# Side-chain replacements in a minibinder against a FliN-like domain

The target, a flagellar motor switch protein FliN-like C-terminal domain-containing protein from Candidatus Curtissbacteria: MVGKDREDFASGLEGMVRERTGAELADVRALTELDVTELIRDLDVTTNTLLQIERIPKEMRSQDVKGQHLFNCGKVTVLNSVLTLLGQEKVVQAITRRAEAIREDRRREPAVSNF

The starting 75-residue minibinder: MSISLSDLSPEDKDILIRLLIELIKEMDEAASLMPASRKGEYEFHAEEFKTLLKKVAEIKGIDAEEALKEYERLA

Modelled complex:
């Protein structure tokens, strides 16, 4: 039953603490919050890495490239699901559509594609 | 942009834990194919997701280490 009294007291105290120790409150929130920007950047980088690997014919891929391919395929799959679960489906779709557009351009004129 | 992990439903936290365990497993499998010069890079990325798993597990009140062991048994 202390939740309501705690909220009223905590609100007033939080305001005073925020003014004096704002960085400390940000640190507490960092313990319980997830910055999805980093995950979105990871998806974007991973997707672009896959696009680069796809330029290499399968028969020309070294063991290192094969490992990178496996790693990034798995990472994209899970990051898509994680970010969708976290309400970021529009960003996921935008990254996916951009990658598919690049793949489509390569199918039409592969000699024009750049790394 | 920040999302509060505490605001996820219990079901969504369970799904997130399963997805993170699967990702960690796939990253560990992929790392076995890497030359030694790259293993540190992949281990660093795996630690990033293990840290997230621990955060979600702690919020749910479960042991992240036990969750990883349970998934490893299924592998």
């Amino acid at each position: 039953m202390v939740g309501k009294d705690r909220e009223d007291f905590a609100s007033g105290l939080e305001g005073m603490v925020r003014e004096r120790t704002g960085a400390e409150l940000a640190d507490v929130r960092a313990l319980t919050e997830l910055d999805v920007t980093e995950l979105i950047r990871d998806l974007d980088v991973t997707t672009n890495t896959l696009l680069q690997i796809e330029r290499i014919p399968k028969e020309m891929r070294s063991q290192d490239v094969k490992g990178q391919h496996l790693f990034n395929c798995g990472k994209v799959t899970v990051l898509n699901s994680v970010l969708t679960l976290l309400g970021q489906e529009k960003v996921v779709q935008a990254i996916t559509r951009r990658a598919e557009a690049i793949r489509e351009d390569r199918r039409r004129e592969p000699a024009v594609s750049n790394f | 942009m920040s999302i509060s992990l505490s605001d996820l439903s219990p079901e969504d936290k369970d799904i997130l834990i399963r997805l993170l365990i699967e990702l960690i497993k796939e990253m560990d499998e992929a790392a076995s194919l890497m030359p030694a010069s790259r293993k540190g890079e992949y281990e660093f990325h795996a630690e990033e997701f293990k840290t997230l798993l621990k955060k979600v597990a702690e919020i749910k009140g479960i042991d992240a280490e036990e969750a990883l062991k349970e998934y490893e048994r299924l592998a």

The site is mostly helical, with a short strand at target Glu33, Leu34 and Asp35. The binder's opening strand pairs with it, while the binder's first two helices lie against a target helix bearing Phe71, Val78 and Leu85.

All structures and binding changes here are computed by a model, not measured. Each candidate makes replacements in the template, the best binder so far, and is compared with it.

## Ser2Gly

Binder Ser2, in the opening strand, rests against target Glu33. Rate Ser2Gly: is it predicted to help, hurt or be neutral?

Prediction: It hurts. The model cannot place this candidate reliably. Glycine's flexibility may loosen the strand pairing. The template stays.

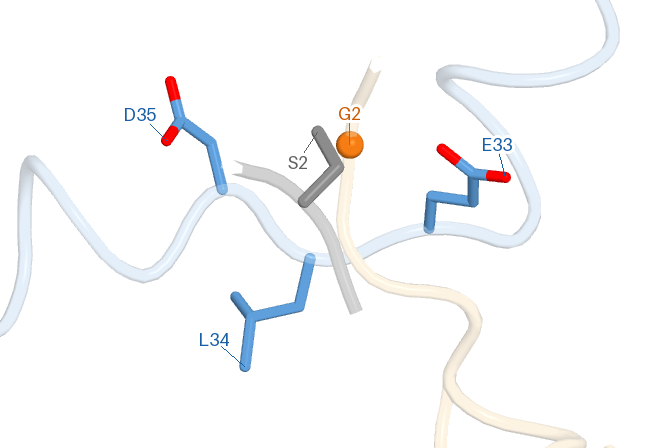
Ser2Gly overlaid on the template's pose near target Glu33, Leu34 and Asp35, with old side chains gray, new ones orange and target residues blue. In every panel, a dashed line is a polar contact in that particular model; the text goes by what most predictions agree on, which may be fewer bonds.

## Pro35Val + Arg38Met

Binder Pro35, in a loop, touches target Asp64, and Arg38, in the second helix, forms a salt bridge with it. How would binding shift with Pro35Val + Arg38Met?

Prediction: It would likely weaken, so neither is kept. No dependable pose emerges. Losing proline's rigidity may unsettle the loop, but that cannot be separated from the change at 38.

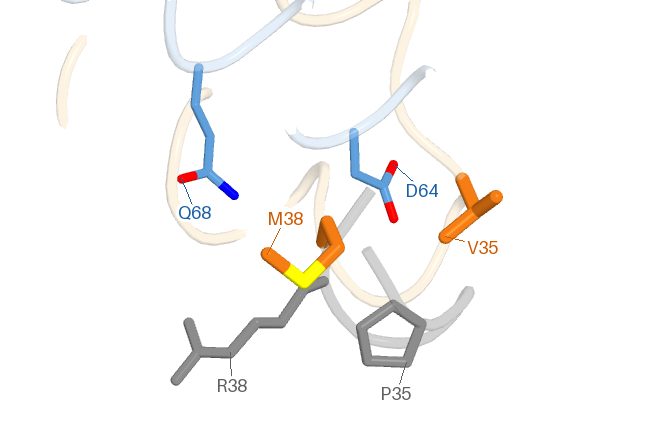
Pro35Val and Arg38Met beside target Asp64 and Gln68.

## Met1Ser + Glu48Lys

Binder Met1 touches target Val36 and hydrogen-bonds through its backbone to Asp35, Val36 and Thr37. Binder Glu48, in the second helix, sits near the like charges of target Glu38 and Asp42. Describe the change in predicted affinity from Met1Ser + Glu48Lys.

Prediction: It holds about steady, and the template stays. Ser1 keeps the bonds to Val36 and Thr37, while Lys48 forms a salt bridge with Asp42. That gain may offset methionine's lost contacts, or both may matter little.

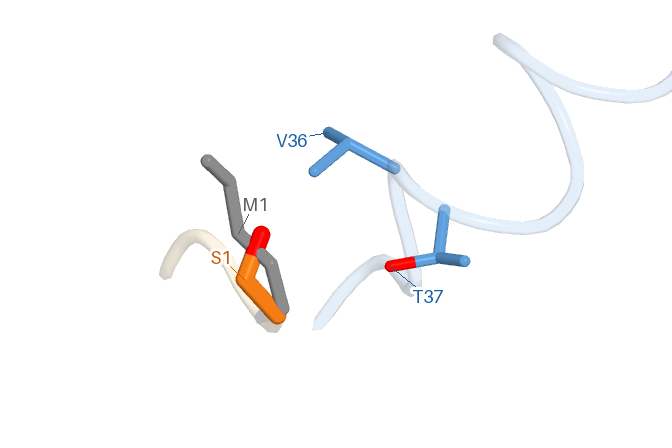
Met1Ser beside target Val36 and Thr37, with the template overlaid on the new pose.

## Ile3Ser + Arg38Gln

Binder Ile3 pairs its backbone with target Leu34 and nestles against Val36 and Leu86. Binder Arg38 bridges to target Asp64. Rate Ile3Ser + Arg38Gln: helpful, harmful or neutral?

Prediction: Harmful, and both are dropped. The binder's placement becomes uncertain. Small, polar serine plausibly leaves a hydrophobic patch uncovered, though the replacements are not isolated.

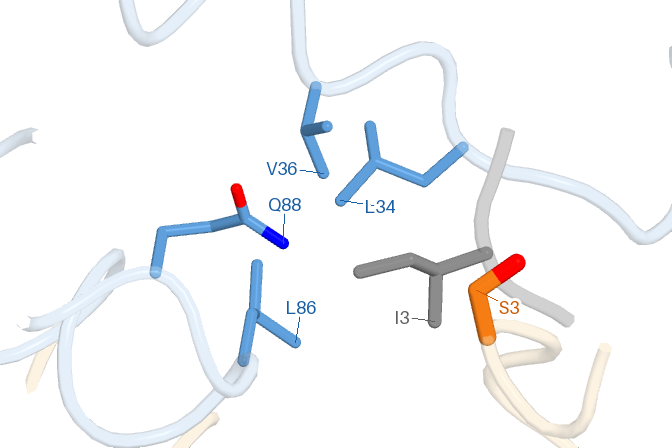
Ile3Ser overlaid on the template's pose near target Leu34, Val36, Leu86 and Gln88.

## Ser2His + His45Leu

Binder Ser2 touches target Glu33, and binder His45, in the second helix, meets target Phe71. How would binding shift with Ser2His + His45Leu?

Prediction: It would probably weaken, leaving the template unchanged. With no trustworthy complex to inspect, either added bulk on the strand or the loss of a ring beside Phe71 could be responsible.

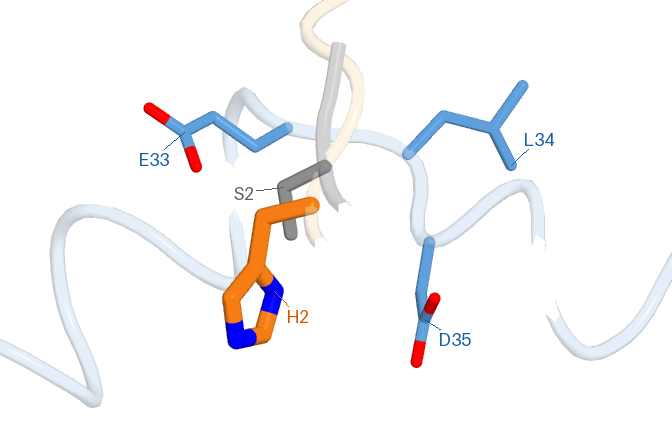
Ser2His overlaid on the template's pose near target Glu33, Leu34 and Asp35.

## Ser4Asn

Binder Ser4, in the strand, only grazes target Thr32 and Glu33. Describe the change in predicted affinity from Ser4Asn.

Prediction: It rises, and this becomes the template. Asn4 lies against Thr32 and hydrogen-bonds to it, suggesting that the longer amide reaches a partner serine misses. Elsewhere, binder Glu22 meets target Val78 and binder Ala30 leaves target Leu70.

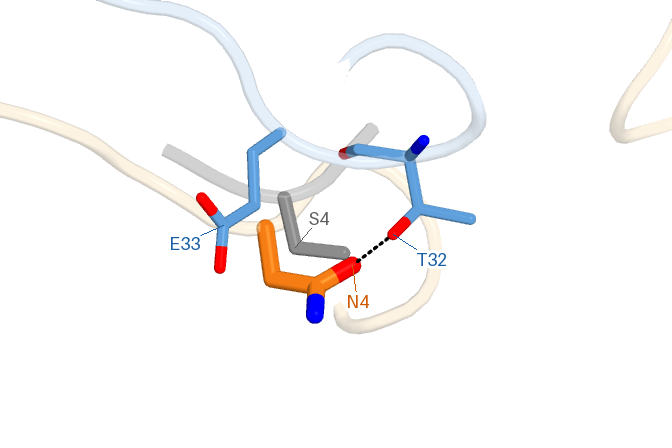
Ser4Asn beside target Thr32 and Glu33.

## Leu5Phe + Leu19Ala + Leu23Arg

Binder Leu5, just past the strand, touches target Leu34 and pairs its backbone with Thr32. In the binder's first helix, Leu19 contacts target Ser81 and Val82, and Leu23 contacts Lys75 and Val78. Rate Leu5Phe + Leu19Ala + Leu23Arg: helpful, harmful or neutral?

Prediction: Very harmful, so none is kept. The model finds no convincing arrangement. Phenylalanine may crowd, alanine may leave a gap, and arginine brings positive charge toward Lys75 and a hydrophobic surface. Their shares are unknown.

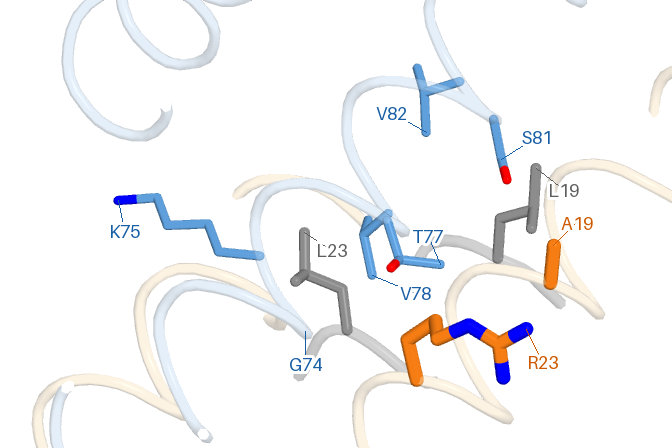
Leu19Ala and Leu23Arg near target Gly74, Lys75, Val78, Ser81 and Val82.

## Ile3Asp

Binder Ile3 covers target Val36 and Leu86 while pairing with Leu34. How would binding shift with Ile3Asp?

Prediction: It would likely weaken greatly, and the template stays. No reliable pose remains. Burying a carboxylate among hydrocarbon side chains is costly, so this position probably needs a nonpolar residue, consistent with the Ile3Ser candidate.

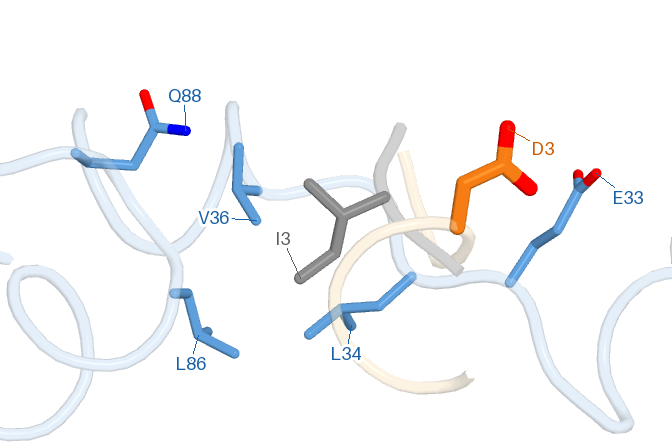
Ile3Asp overlaid on the template's pose near target Leu34, Val36 and Leu86.

## Met1Ser + Glu70Arg

Binder Met1 now touches target Val36 and Gln88, with backbone bonds to Asp35, Val36 and Thr37. Binder Glu70, in the third helix, has no lasting partner on the target. Describe the change in predicted affinity from Met1Ser + Glu70Arg.

Prediction: It rises, and both enter the template. Ser1 retains only the Val36 backbone bond, and Arg70 makes no stable contact. Binder Ser6 and Lys55 gain hydrogen bonds to target Arg29 and the Leu31 backbone, respectively. The replaced residues' own contacts do not explain the improvement.

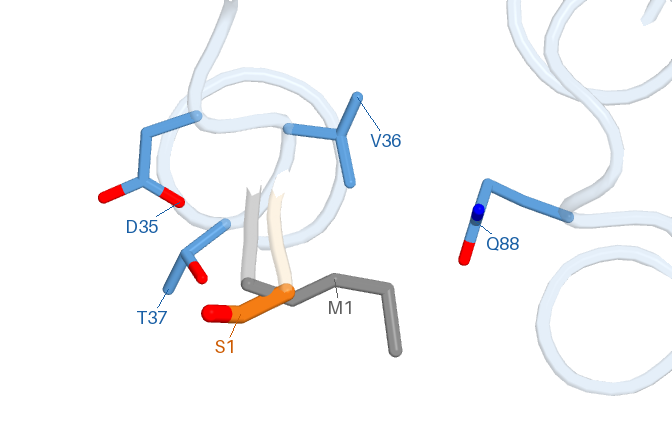
Met1Ser beside target Asp35, Val36, Thr37 and Gln88.

## Ile15Leu + Glu48Lys

Binder Ile15, in the first helix, touches target Leu85, and binder Glu48 lies near the like charge of target Asp42. Rate Ile15Leu + Glu48Lys: helpful, harmful or neutral?

Prediction: Harmful, so the template stays. Leu15 still meets Leu85 and Lys48 bridges to Asp42, but binder Ser6 loses target Arg29 and binder Glu22 loses target Val78. An attractive charge pair again brings no net gain, perhaps because of these shifts.

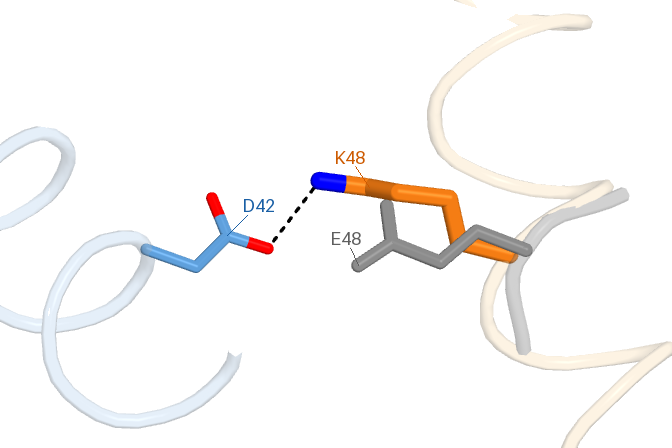
Glu48Lys beside target Asp42.

## Ile59Ala + Lys60Arg + Lys69Ala

Near the end of the binder's second helix, Ile59 touches target Thr32. Neither binder Lys60 nor Lys69, in the third helix, contacts the target consistently. How would binding shift with Ile59Ala + Lys60Arg + Lys69Ala?

Prediction: It would probably strengthen, and all three carry forward. Ala59 still touches Thr32 and adds a backbone hydrogen bond to target Arg20. Arg60 reaches target Val17, while Ala69 stays clear. Binder Asp14 also meets target Leu13. A smaller residue at 59 may let this end settle closer, though the credit cannot be divided.

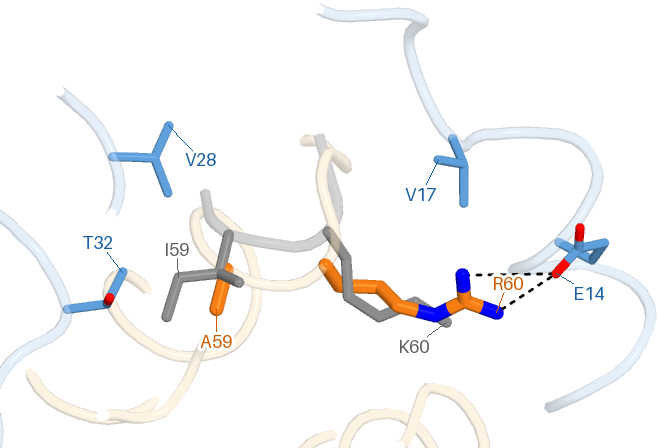
Ile59Ala and Lys60Arg near target Glu14, Val17, Val28 and Thr32, with the previous template overlaid on the new pose.

## Arg38Leu

Binder Arg38 lies against target Asp64 and forms a salt bridge with it. Describe the change in predicted affinity from Arg38Leu.

Prediction: It holds about steady, and Arg38 stays. Leu38 merely brushes target Gln68. Binder Met34 loses target Gly67 and Gln68, while binder Phe49 gains target Leu39. The bridge appears dispensable here, suggesting that the companion replacements mattered in the earlier Arg38 candidates.

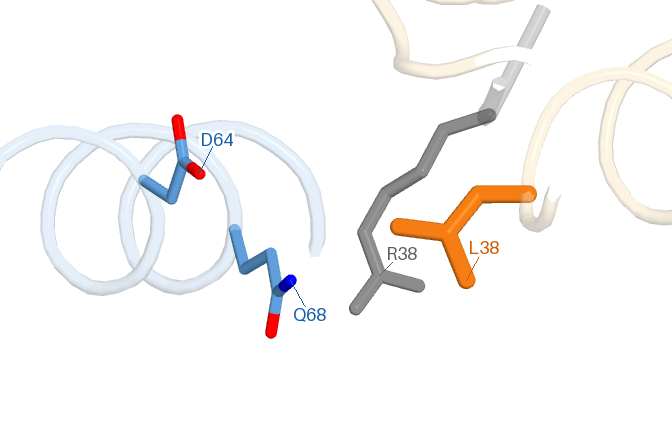
Arg38Leu beside target Asp64 and Gln68.

## Ala31Ile + Tyr42His

Binder Ala31, in the first helix, has no regular target contact, while binder Tyr42, in the second, touches target Phe71. Rate Ala31Ile + Tyr42His: helpful, harmful or neutral?

Prediction: Helpful, and both join the template. Ile31 and His42 each meet Phe71, and enclosing that ring more fully may explain the gain. Binder Leu23, Glu26 and Met27 pick up target Gly74, Leu70 and Lys75, respectively, although binder Leu19 loses target Ser81 and Val82.

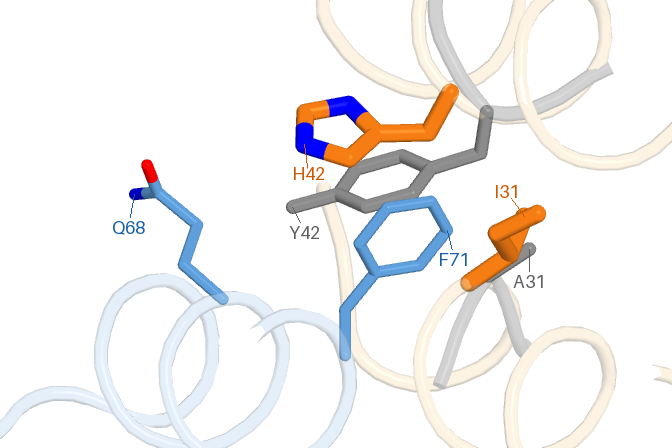
Ala31Ile and Tyr42His beside target Gln68 and Phe71.

## Ser2Pro + Leu33Tyr + Tyr71Trp

Binder Ser2 now hydrogen-bonds to target Glu33. Binder Leu33, ending the first helix, touches target Gln63 and Gly67, and binder Tyr71, in the third, touches target Met1 and Phe9. How would binding shift with Ser2Pro + Leu33Tyr + Tyr71Trp?

Prediction: It would probably change little, so the template stays. Pro2 touches Glu33 without the hydrogen bond, Tyr33 keeps the same partners, and Trp71 retains only Phe9. Binder Ser1 loses its bonds to target Val36 and Thr37. The larger rings seem to find nothing new to cover.

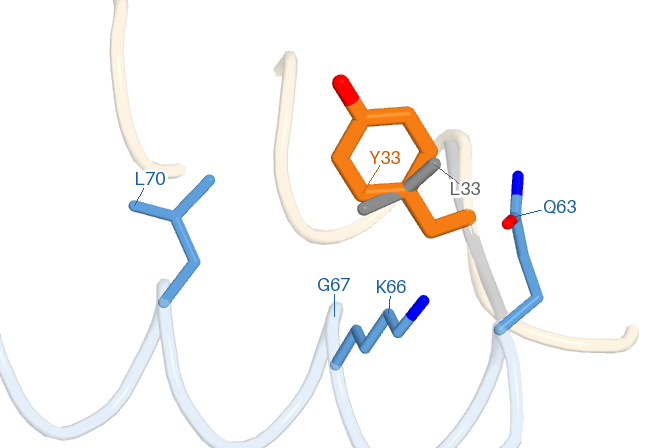
Leu33Tyr beside target Gln63, Lys66, Gly67 and Leu70.

## Met34Ile + Ile62Leu

Both positions lie in binder loops. Met34 touches target Gly67, Gln68 and Phe71, and Ile62 touches target Leu13, Met16 and Val17. Describe the change in predicted affinity from Met34Ile + Ile62Leu.

Prediction: It falls, and neither is kept. Leu62 preserves its partners, but Ile34 reaches only Gly67. Binder Glu26 and Leu33 also lose target Leu70 and Gln63, respectively. Branched isoleucine may lack methionine's reach, though Leu62 cannot be ruled out.

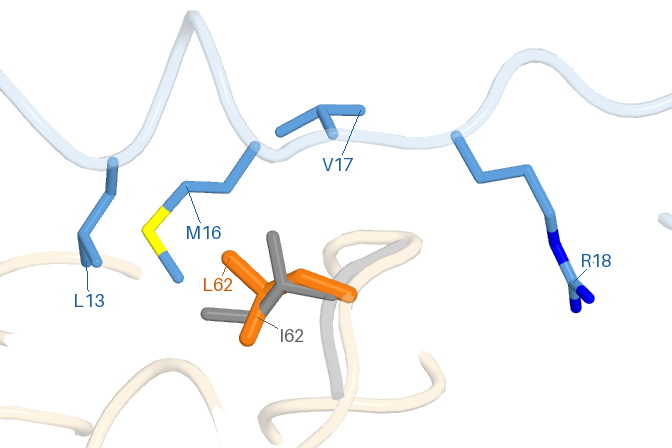
Ile62Leu beside target Leu13, Met16, Val17 and Arg18.

## Leu16Ile + Arg18Trp

In the binder's first helix, Leu16 touches target Val82 and Leu85. Binder Arg18 lies against target Phe9 and the like-charged Arg6. Rate Leu16Ile + Arg18Trp: helpful, harmful or neutral?

Prediction: Helpful, and both are kept. Ile16 retains only Leu85, while Trp18 spreads across target Asp5, Arg6 and Phe9. Exchanging a repelling charge for a broad aromatic surface is a plausible cause, although it is not tested alone.

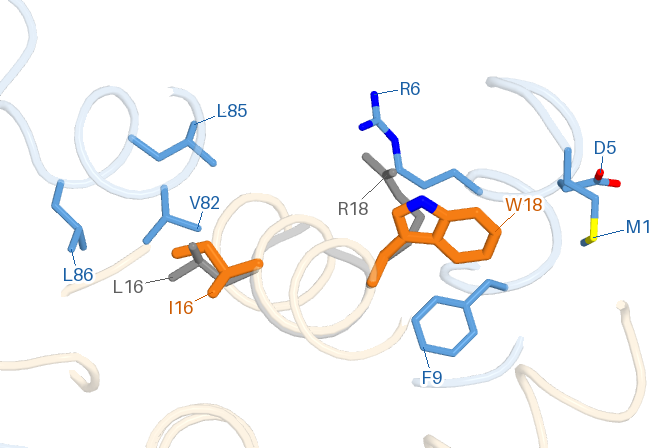
Leu16Ile and Arg18Trp near target Asp5, Arg6, Phe9, Val82 and Leu85.

## The resulting design

This last candidate is the best overall: SSINLSDLSPEDKDIIIWLLIELIKEMDEAISLMPASRKGEHEFHAEEFKTLLKKVAEARGIDAEEALARYERLA

It carries Met1Ser + Ser4Asn + Leu16Ile + Arg18Trp + Ala31Ile + Tyr42His + Ile59Ala + Lys60Arg + Lys69Ala + Glu70Arg. It is predicted to bind far better than the start, with a confidently modelled interface. Binder Arg60 now bridges to target Glu14, and binder Arg70 contacts target Asp8, Phe9, Gly12 and Met16.

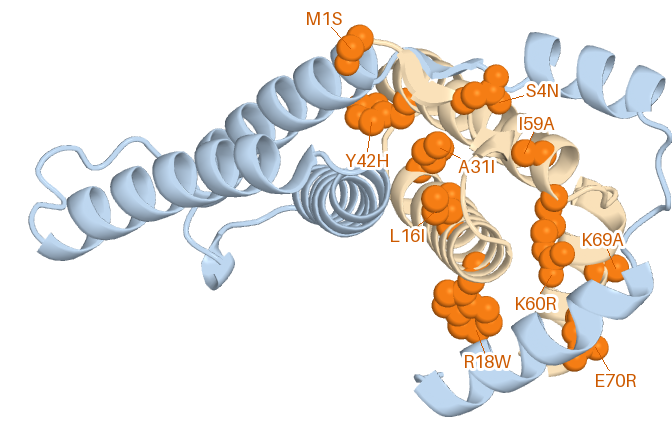
The final complex, with the target pale blue, the binder pale orange and side chains that differ from the start as orange spheres.

## What this target wants

The predictions favor a binder strand paired along target Thr32 to Val36. The clearest preferences, from single replacements, are hydrophobic Ile3 against target Val36 and Leu86, and Asn4 hydrogen-bonding to target Thr32. They disfavor a polar or acidic residue at binder position 3 and glycine at 2.

Evidence from combined replacements favors surrounding target Phe71 with binder Ile31, a long Met34 and a ring at 42. It also favors aromatic Trp18 over arginine beside target Arg6 and Phe9, and a small residue at binder position 59 next to Arg60. Binder Leu5, Leu19 and Leu23 are best left as leucines, and Pro35 as proline.

Salt bridges to target Asp42 and Asp64 show no clear predicted benefit. The predictions favor covering the hydrophobic patches and keeping charge out of them over adding such charge pairs.